The surface we are looking at is built around an exposed strand, with a helix and loop to one side and a patch of aromatic and charged residues to the other. It belongs to a 2OG-Fe(II) oxygenase from Caulobacteraceae, and our starting point was a 63-residue minibinder modelled across it.

Here is the target: MPGRFSFPVSSMPQSAPKQDPLSLDPSLTPKAWREAFAASGRLHVPGILTADSAARLHAALTIDTPWSGVVGVEKKLWTLPLDGPGALSQADDAALDRQVAEETRAGFGFRFDNFRVSDEVEAGRREGRLLEAAYDLINGEAFLGFVRDLTGDERPEYCDCQATRYRPGHFLTEHDDHADGKNRLYAYVLNLTPQWRSDWGGLLLFLDGDGHVAEGYTPSFNALNIFRVPQKHAVSYVTPHAAVPRLSLTGWIRTRG

And here is the starting binder: GVTTYLLEKKNGKLRITMLATDDDDIDDDDQKGVMRFLTKLLESDSDGSRVILLVEDPDDDDR

Predicted complex (target, then binder):
């Protein structure tokens, strides 16, 4: 029997009643965590959303997300359809994973799936997806205020937002997120896989100057990882024995200047 | 810019078609890197495959 990650809904019925807005957990006390954040410029915050919000977003990531495969190699971003015309076969998808691993032995690279929610919303495209409401939450005063209180930094003004999915064989090599002119103050990862074992990989690893792993965050359900940019980090390889994909909403917290 | 390629493999022969681009000028080194990646990908494809790819510069990426 597929484990506890099978949900009964294969499609969303149109007649579902309206639900409460997505929201942060009202018990959060970010000002009390300011010194912890200041110590290393990063924090793992369990219970970031209400339980209902987290469960609904997980369901949306499994049922109502138009995933694309993405690859970073040779200083290029490659986007591949995962279904329909022109999609890779399963065998070719596995061969792609091997090719990307070979190409990244000495340099930066990545392999995962995404959906760039903020690109769609900012292009004027909304299709009624719950992830659009997640974009609104992340760009609302509840989340931005939380970040300002946690960091003591008044500059956060907006966030980009993408859904990410790491399947077995997926990874993101070490990098620091620095990009000139992008005004990336912090990065966030909102983890939305209900049960994740640390030995499945997919850990957010933070590295010291000599390459030592200073700290690692398991992508625990309904936990926010937030960190100052630049800070060297990676997402470790998701192992073949991971039973489910690693699902997240992620992005940069930015200022307009 | 974004460039879209269609890759087809028939009878052991590779065909790469540029379907669309919004990039007016493609650097020779960029083109060599793209062709190297596409060639390696198709070495693993079975005959009769049709693959559509989008490629972008990494500095426009949120990664």
């Amino acid at each position: 029997m597929p484990g506890r990650f099978s949900f009964p809904v294969s499609s969303m019925p149109q007649s579902a009643p309206k639900q409460d807005p997505l929201s942060l957990d009202p018990s959060l006390t970010p000002k009390a965590w300011r010194e912890a954040f200041a110590a290393s410029g990063r924090l793992h915050v369990p219970g970031i959303l209400t339980a209902d919000s987290a469960a609904r977003l997980h369901a949306a990531l499994t049922i109502d997300t138009p995933w694309s495969g993405v690859v970073g190699v040779e200083k290029k971003l490659w986007t591949l359809p995962l279904d329909g015309p022109g999609a890779l076969s399963q065998a070719d998808d596995a061969a792609l994973d091997r090719q990307v691993a070979e190409e990244t032995r000495a340099g930066f690279g990545f392999r995962f799936d995404n959906f760039r929610v903020s690109d769609e919303v900012e292009a004027g495209r909304r299709e009624g997806r719950l992830l659009e409401a997640a974009y609104d939450l992340i760009n609302g005063e509840a989340f931005l205020g939380f970040v300002r209180d946690l960091t003591g930094d008044e500059r956060p003004e907006y966030c980009d937002c993408q859904a990410t999915r790491y399947r077995p064989g997926h990874f993101l090599t070490e990098h620091d997120d620095h990009a000139d002119g992008k005004n990336r103050l912090y990065a966030y990862v909102l983890n939305l896989t209900p049960q994740w074992r640390s030995d499945w990989g997919g850990l957010l690893l933070f590295l010291d100057g000599d390459g030592h792993v200073a700290e690692g965050y398991t992508p625990s359900f309904n936990a926010l990882n937030i960190f100052r940019v630049p800070q060297k980090h990676a997402v470790s390889y998701v192992t073949p024995h991971a039973a489910v994909p690693r699902l997240s909403l992620t992005g940069w917290i930015r200022t307009r200047g | 810019g974004v460039t879209t390629y269609l890759l087809e493999k028939k009878n052991g022969k590779l065909r790469i078609t540029m379907l669309a681009t919004d990039d007016d000028d493609i650097d020779d080194d960029d083109q060599k890197g793209v062709m190297r990646f596409l060639t390696k990908l198709l070495e693993s494809d079975s005959d009769g495959s049709r693959v559509i790819l989008l490629v972008e510069d990494p500095d426009d990426d949120d990664r």

Every structure and binding effect I describe was computed, not measured.

The binder's third strand paired with the target's backbone at L77 and T79. Its first helix lay over target W78, L96 and Q99, and its acidic tail reached toward target F110 and F112. A script chose the replacements, and each trial was built on and compared with the best design so far, which I call the baseline.

## Trial 1: K40Y and D62Y

Together, K40Y and D62Y appeared detrimental to predicted binding. Binder K40 had rested against target Q99 and formed a salt bridge with E103, while D62, in the binder's tail, had only grazed the target. The variant could not be placed reliably, so I cannot say which replacement did the damage. The starting design remained the baseline.

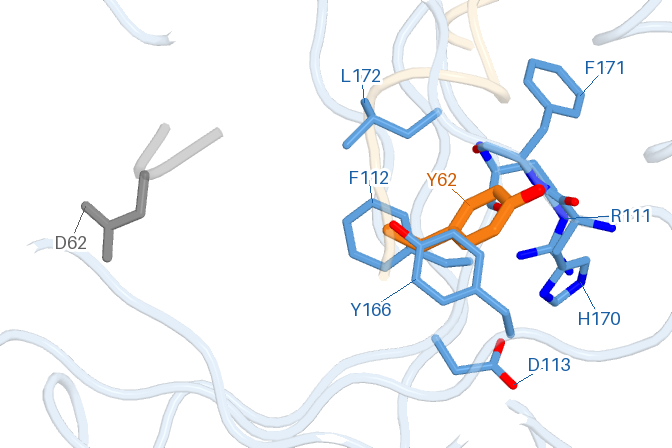
D62Y is overlaid on the earlier pose near target F112, Y166 and L172, with the old side chain gray, the new one orange and target residues blue. These views use one predicted model apiece and draw its polar contacts as dashes; the text goes by what most predictions agree on, which may be fewer bonds.

## Trial 2: L41R and L53I

After L41R and L53I, modelled binding was worse than the baseline's, and both were dropped. The binder's helical L41 had touched target L96, and its strand residue L53 had touched target W78 and L80. Burying an arginine among nonpolar groups may have been costly, but with paired replacements and no dependable pose, that is only a guess.

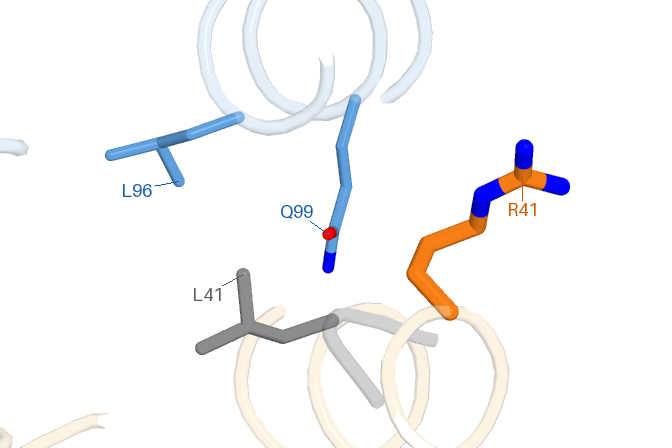
L41R is overlaid on the earlier pose beside target L96 and Q99.

## Trial 3: I52P

For the I52P variant, the interface was predicted to bind worse, so isoleucine stayed. Binder I52 had sat against target G86, their backbones hydrogen-bonded. Proline lacks an amide hydrogen and fits poorly within a strand, so it plausibly disturbed that arrangement, although the variant's position on the target was uncertain.

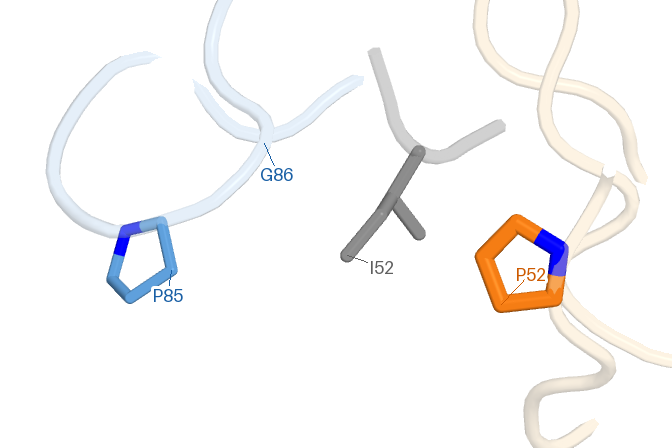
I52P is overlaid on the earlier pose next to target P85 and G86.

## Trial 4: P58L and R63Y

The computed outcome of P58L and R63Y was a far more stable complex. In the binder's tail, P58 had touched target K75 and K76. Leucine kept those contacts, reached L77, F108 and F110, and added a backbone hydrogen bond with K75. At the binder's tip, R63 had lain on target F110 and F112, whereas tyrosine settled among F108, F110, L172 and H175.

Binder D60 also gained contacts with target A179 and R184, though binder K40 and E56 lost salt bridges. Fuller coverage of the nonpolar patch probably outweighed those losses. Both replacements entered the baseline.

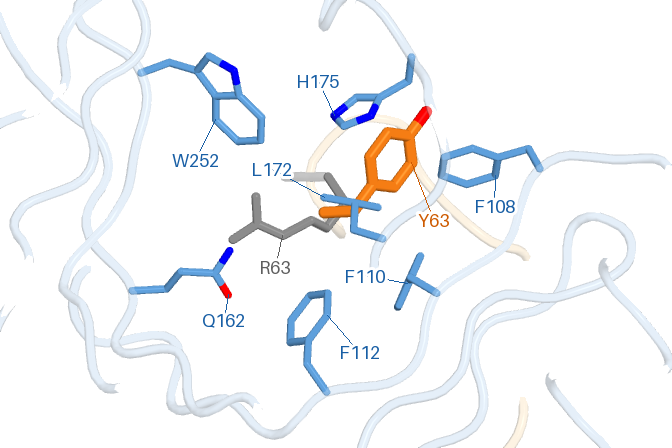
R63Y is shown among target F108, F110, F112, L172 and H175.

## Trial 5: L58D

With L58D, the predicted interaction was undermined. The binder's aspartate kept the backbone hydrogen bond with target K75 but gave up L77, F108 and F110, and new salt bridges farther along the tail did not compensate. Since the backbone bond survived, I infer that leucine's nonpolar side chain mattered in its own right. The baseline kept L58.

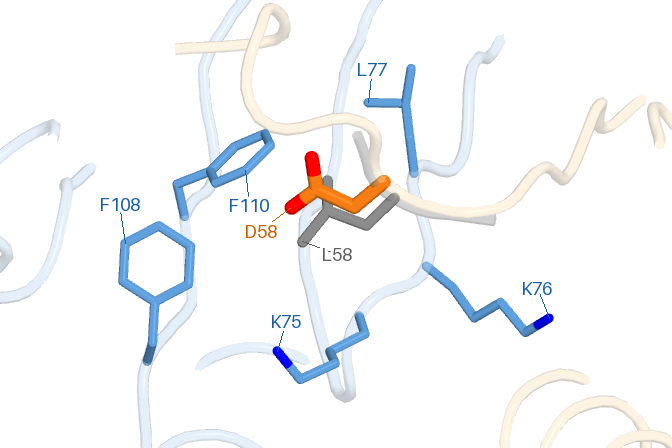
L58D is shown with target K75, K76, L77, F108 and F110.

## Trial 6: L53V and L54K

The pair L53V and L54K appeared beneficial to modelled binding. In the baseline, binder L53 had touched only target L80, while valine met W78 as well. Binder K54 simply preserved the backbone pairing with target T79, and binder F37 picked up target V71. Valine's preference for strands may have helped, but neither replacement was tested alone. Both were carried forward.

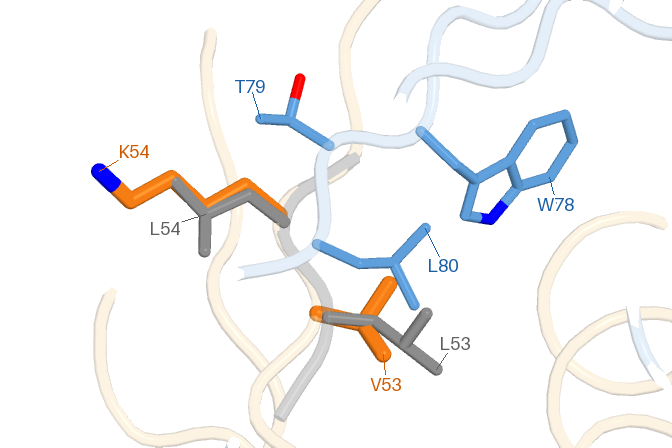
L53V and L54K are shown alongside target W78, T79 and L80.

## Trial 7: R36Q

Predicted binding after R36Q was on par with the baseline's. On the binder's helix, R36 had only brushed target E74, and glutamine found no lasting partner. Binder F37 also slipped off target V71. The arginine apparently contributed little in this setting, but with nothing gained, it stayed.

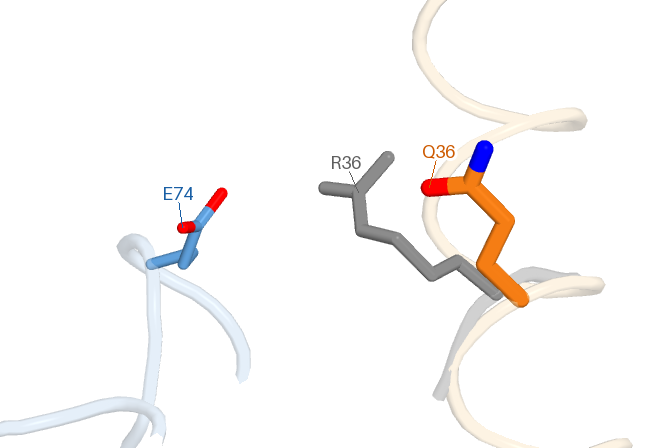
R36Q is shown near target E74.

## Trial 8: E56R

The E56R variant was expected to bind no differently, and it was not kept. Either residue at binder position 56 leaned on target L77 and paired with its backbone, while binder F37 shifted from target V71 to V73. Backbone pairing needs no particular side-chain charge, which may be why the reversal was tolerated.

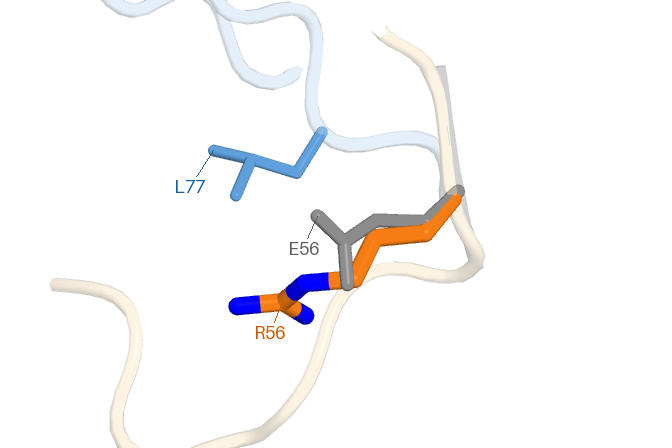
E56R is shown beside target L77.

## Trial 9: D45L

D45L greatly stabilized the modelled complex. Binder D45, in the loop after the helix, had no steady contact in the baseline, and in the starting design it had sat close to the like-charged target D92. Leucine nestled against D92. Along the binder's helix, R36 gained a salt bridge with target E103, and F37 exchanged target V71 for V73 and E103.

My reading is that removing a negative charge let the loop approach the acidic target helix. This variant became the baseline.

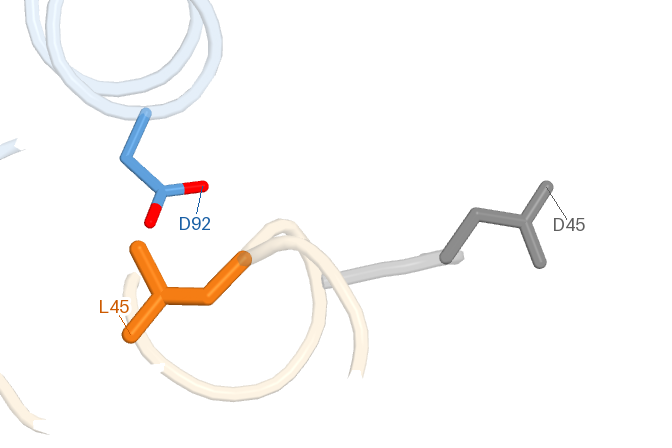
D45L is shown at target D92, with the old binder overlaid on the new pose.

## Trial 10: R50T and D60N

R50T and D60N left the computed interaction undisturbed, and neither was retained. Binder position 50 only skimmed target G86 and A87, before and after. Binder N60, like the aspartate, touched target A179 and made a backbone hydrogen bond to R184, suggesting that its charge was dispensable.

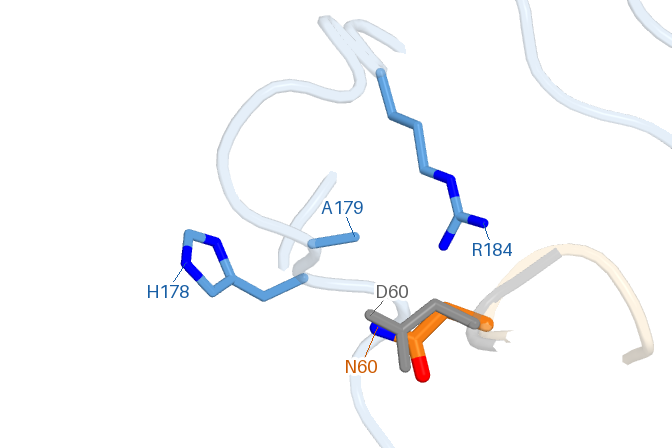
D60N is shown with target H178, A179 and R184.

## Trial 11: Y63I

Y63I appeared inconsequential for predicted binding. The binder's isoleucine held on to target F108, F110, L172 and H175, traded F112 for W252, and added a backbone hydrogen bond to Q162. So this patch seemed to accept nonpolar bulk with or without a ring. Tyrosine remained in the baseline.

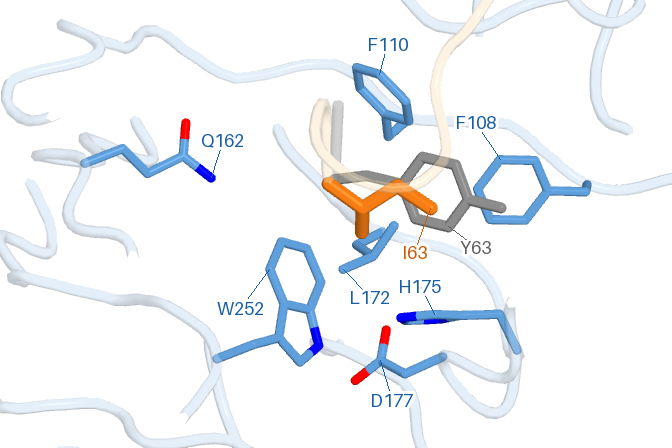
Y63I is shown among target F108, F110, Q162, L172, H175 and W252.

## Trial 12: F37Y and L38I

After F37Y and L38I, computed binding was worse than the baseline's. Both binder helix positions still touched target W78. Tyrosine hydrogen-bonded to target E74 and E103 but lost phenylalanine's contacts with Q99, and binder R36 lost its salt bridges to those same glutamates. Perhaps the hydroxyl competed with the arginine, or perhaps the branched isoleucine suited the helix less well. The pair was set aside.

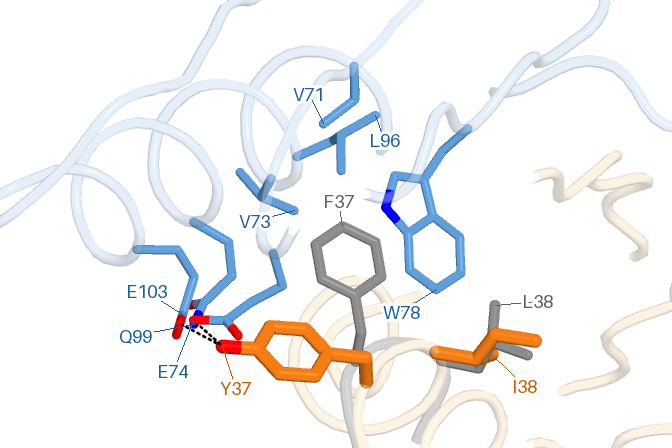
F37Y and L38I are shown facing target V73, E74, W78, Q99 and E103.

## Trial 13: M18E and D62N

With M18E and D62N, the interface was modelled to bind about as before, and the baseline stood. Position 18, on the binder's second strand, made no consistent target contact in either form. Binder N62 stayed against target L77 but lost the salt bridge with R116, which apparently was not essential.

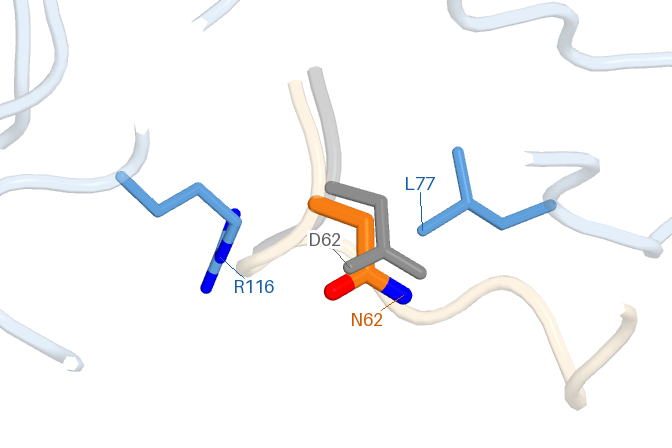
D62N is shown beside target L77 and R116.

## Trial 14: D61F

D61F left the predicted stability of the complex essentially unchanged. Binder D61 had formed salt bridges with target K182, R184 and R254, whereas phenylalanine lay against L77 and R116. Neighbouring tail residues lost contacts too. New packing may have offset the losses, or the salt bridges may have been worth little in competition with water. Aspartate was retained.

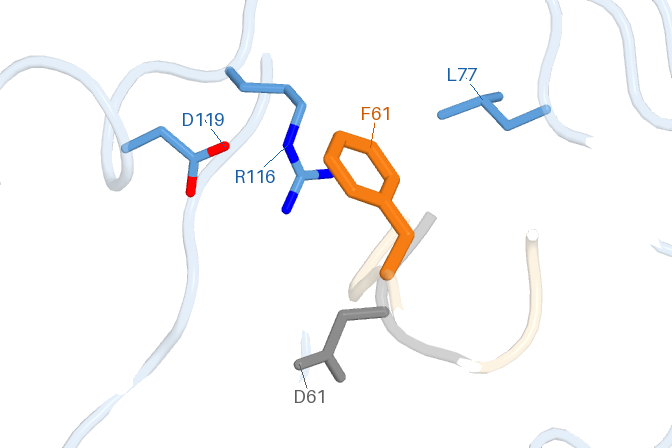
D61F is shown near target L77, R116 and D119, with the old binder overlaid on the new pose.

## Trial 15: K40E

Under K40E, the modelled interaction held steady. Binder K40 had touched target Q99 and paired with E102. Glutamate lost both contacts and sat near the like-charged target E103, while binder R36 lost its bridge to target E74. The contacts do not explain why no penalty followed. The baseline kept lysine.

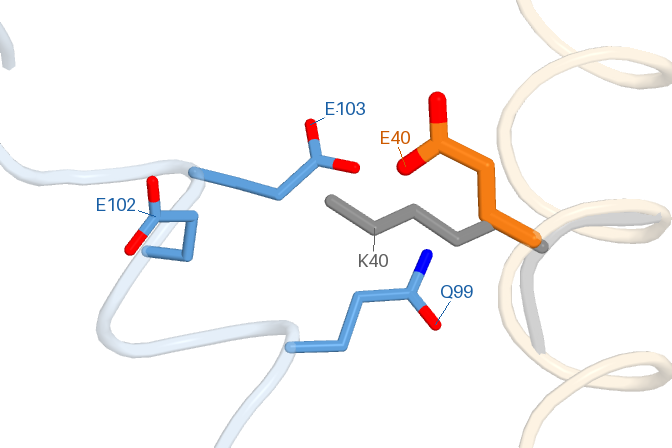
K40E is shown with target Q99, E102 and E103.

## Trial 16: S46H and D61W

Together, S46H and D61W appeared to make little difference to computed binding, and neither was adopted. In the binder's loop, histidine preserved serine's hydrogen bonds to target D92 and also touched A91. Binder W61 surrendered the aspartate's salt bridges and rested on target L77, F110 and R116. As with phenylalanine, packing may have stood in for charge pairing.

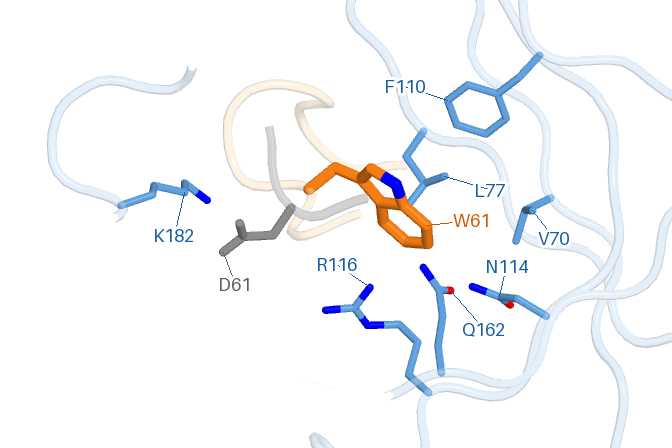
D61W is shown among target L77, F110, R116 and K182.

## Trial 17: V34A and L45F

Expected binding after V34A and L45F roughly matched that of the baseline, which stayed in place. Shortening binder V34 nearly removed its contact with target W78, while binder F45 spread beyond target D92 to L88 and A95. A loss and a gain could have cancelled, or both replacements could have been neutral.

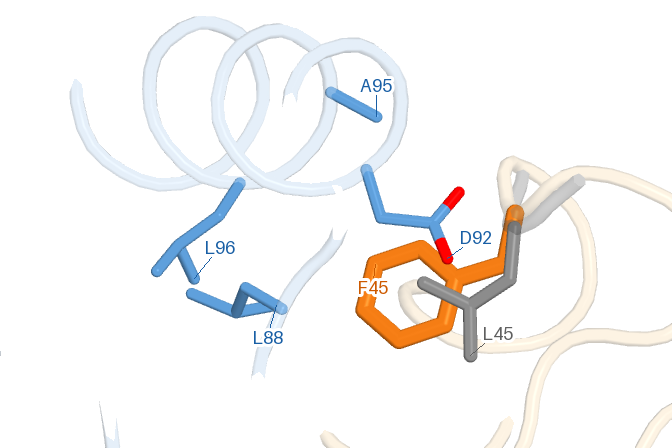
L45F is shown against target L88, D92, A95 and L96.

## Trial 18: F37T and V51N

The variant carrying F37T and V51N was predicted to bind much like the baseline. Binder T37 kept target W78 but lost V73, Q99 and E103, and binder R36 lost its salt bridges. Meanwhile, binder N51 stayed on target L88 and added hydrogen bonds to the backbone of G86 and A87. Those bonds, with fresh contacts from binder K40 and L41, may have compensated. Neither replacement was kept.

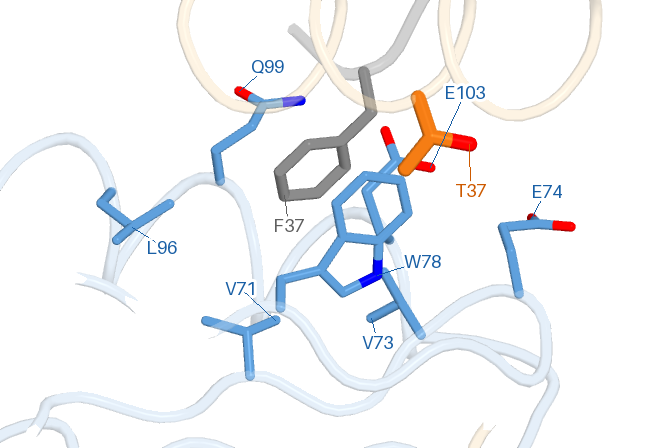
F37T is shown with target V73, W78, Q99 and E103.

## What the predictions favored

The best design overall came from trial 9. It carried D45L, L53V, L54K, P58L and R63Y, had a confidently modelled interface, and was predicted to bind far better than the start.

Here is its sequence: GVTTYLLEKKNGKLRITMLATDDDDIDDDDQKGVMRFLTKLLESLSDGSRVIVKVEDLDDDDY

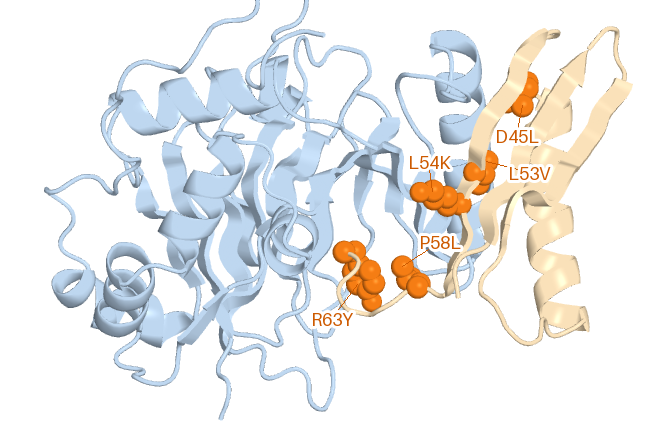
The whole final complex is shown with the target pale blue, the binder pale orange and the side chains that differ from the start as orange spheres.

So what did this target want? The predictions favored a binder strand whose positions 52, 54 and 56 paired with the backbone of target G86, T79 and L77, with valine at binder position 53 against target W78 and L80. Beside it, the binder's nonpolar V34, F37, L38 and L41 covered target W78 and L96.

The largest predicted gains came in the binder's loops. There the models favored an uncharged, nonpolar residue at 45 beside target D92, leucine at 58 against target L77 and F110, and tyrosine or isoleucine at 63 in the aromatic patch. Individual charges at binder positions 40, 56 and 60 through 62 seemed to matter much less.

The predictions argued against proline at binder position 52 and aspartate at 45 or 58. They also disfavored K40Y with D62Y, L41R with L53I, and F37Y with L38I, though only as pairs. In short, they favored keeping the strand paired and placing nonpolar side chains against the target at both of its ends.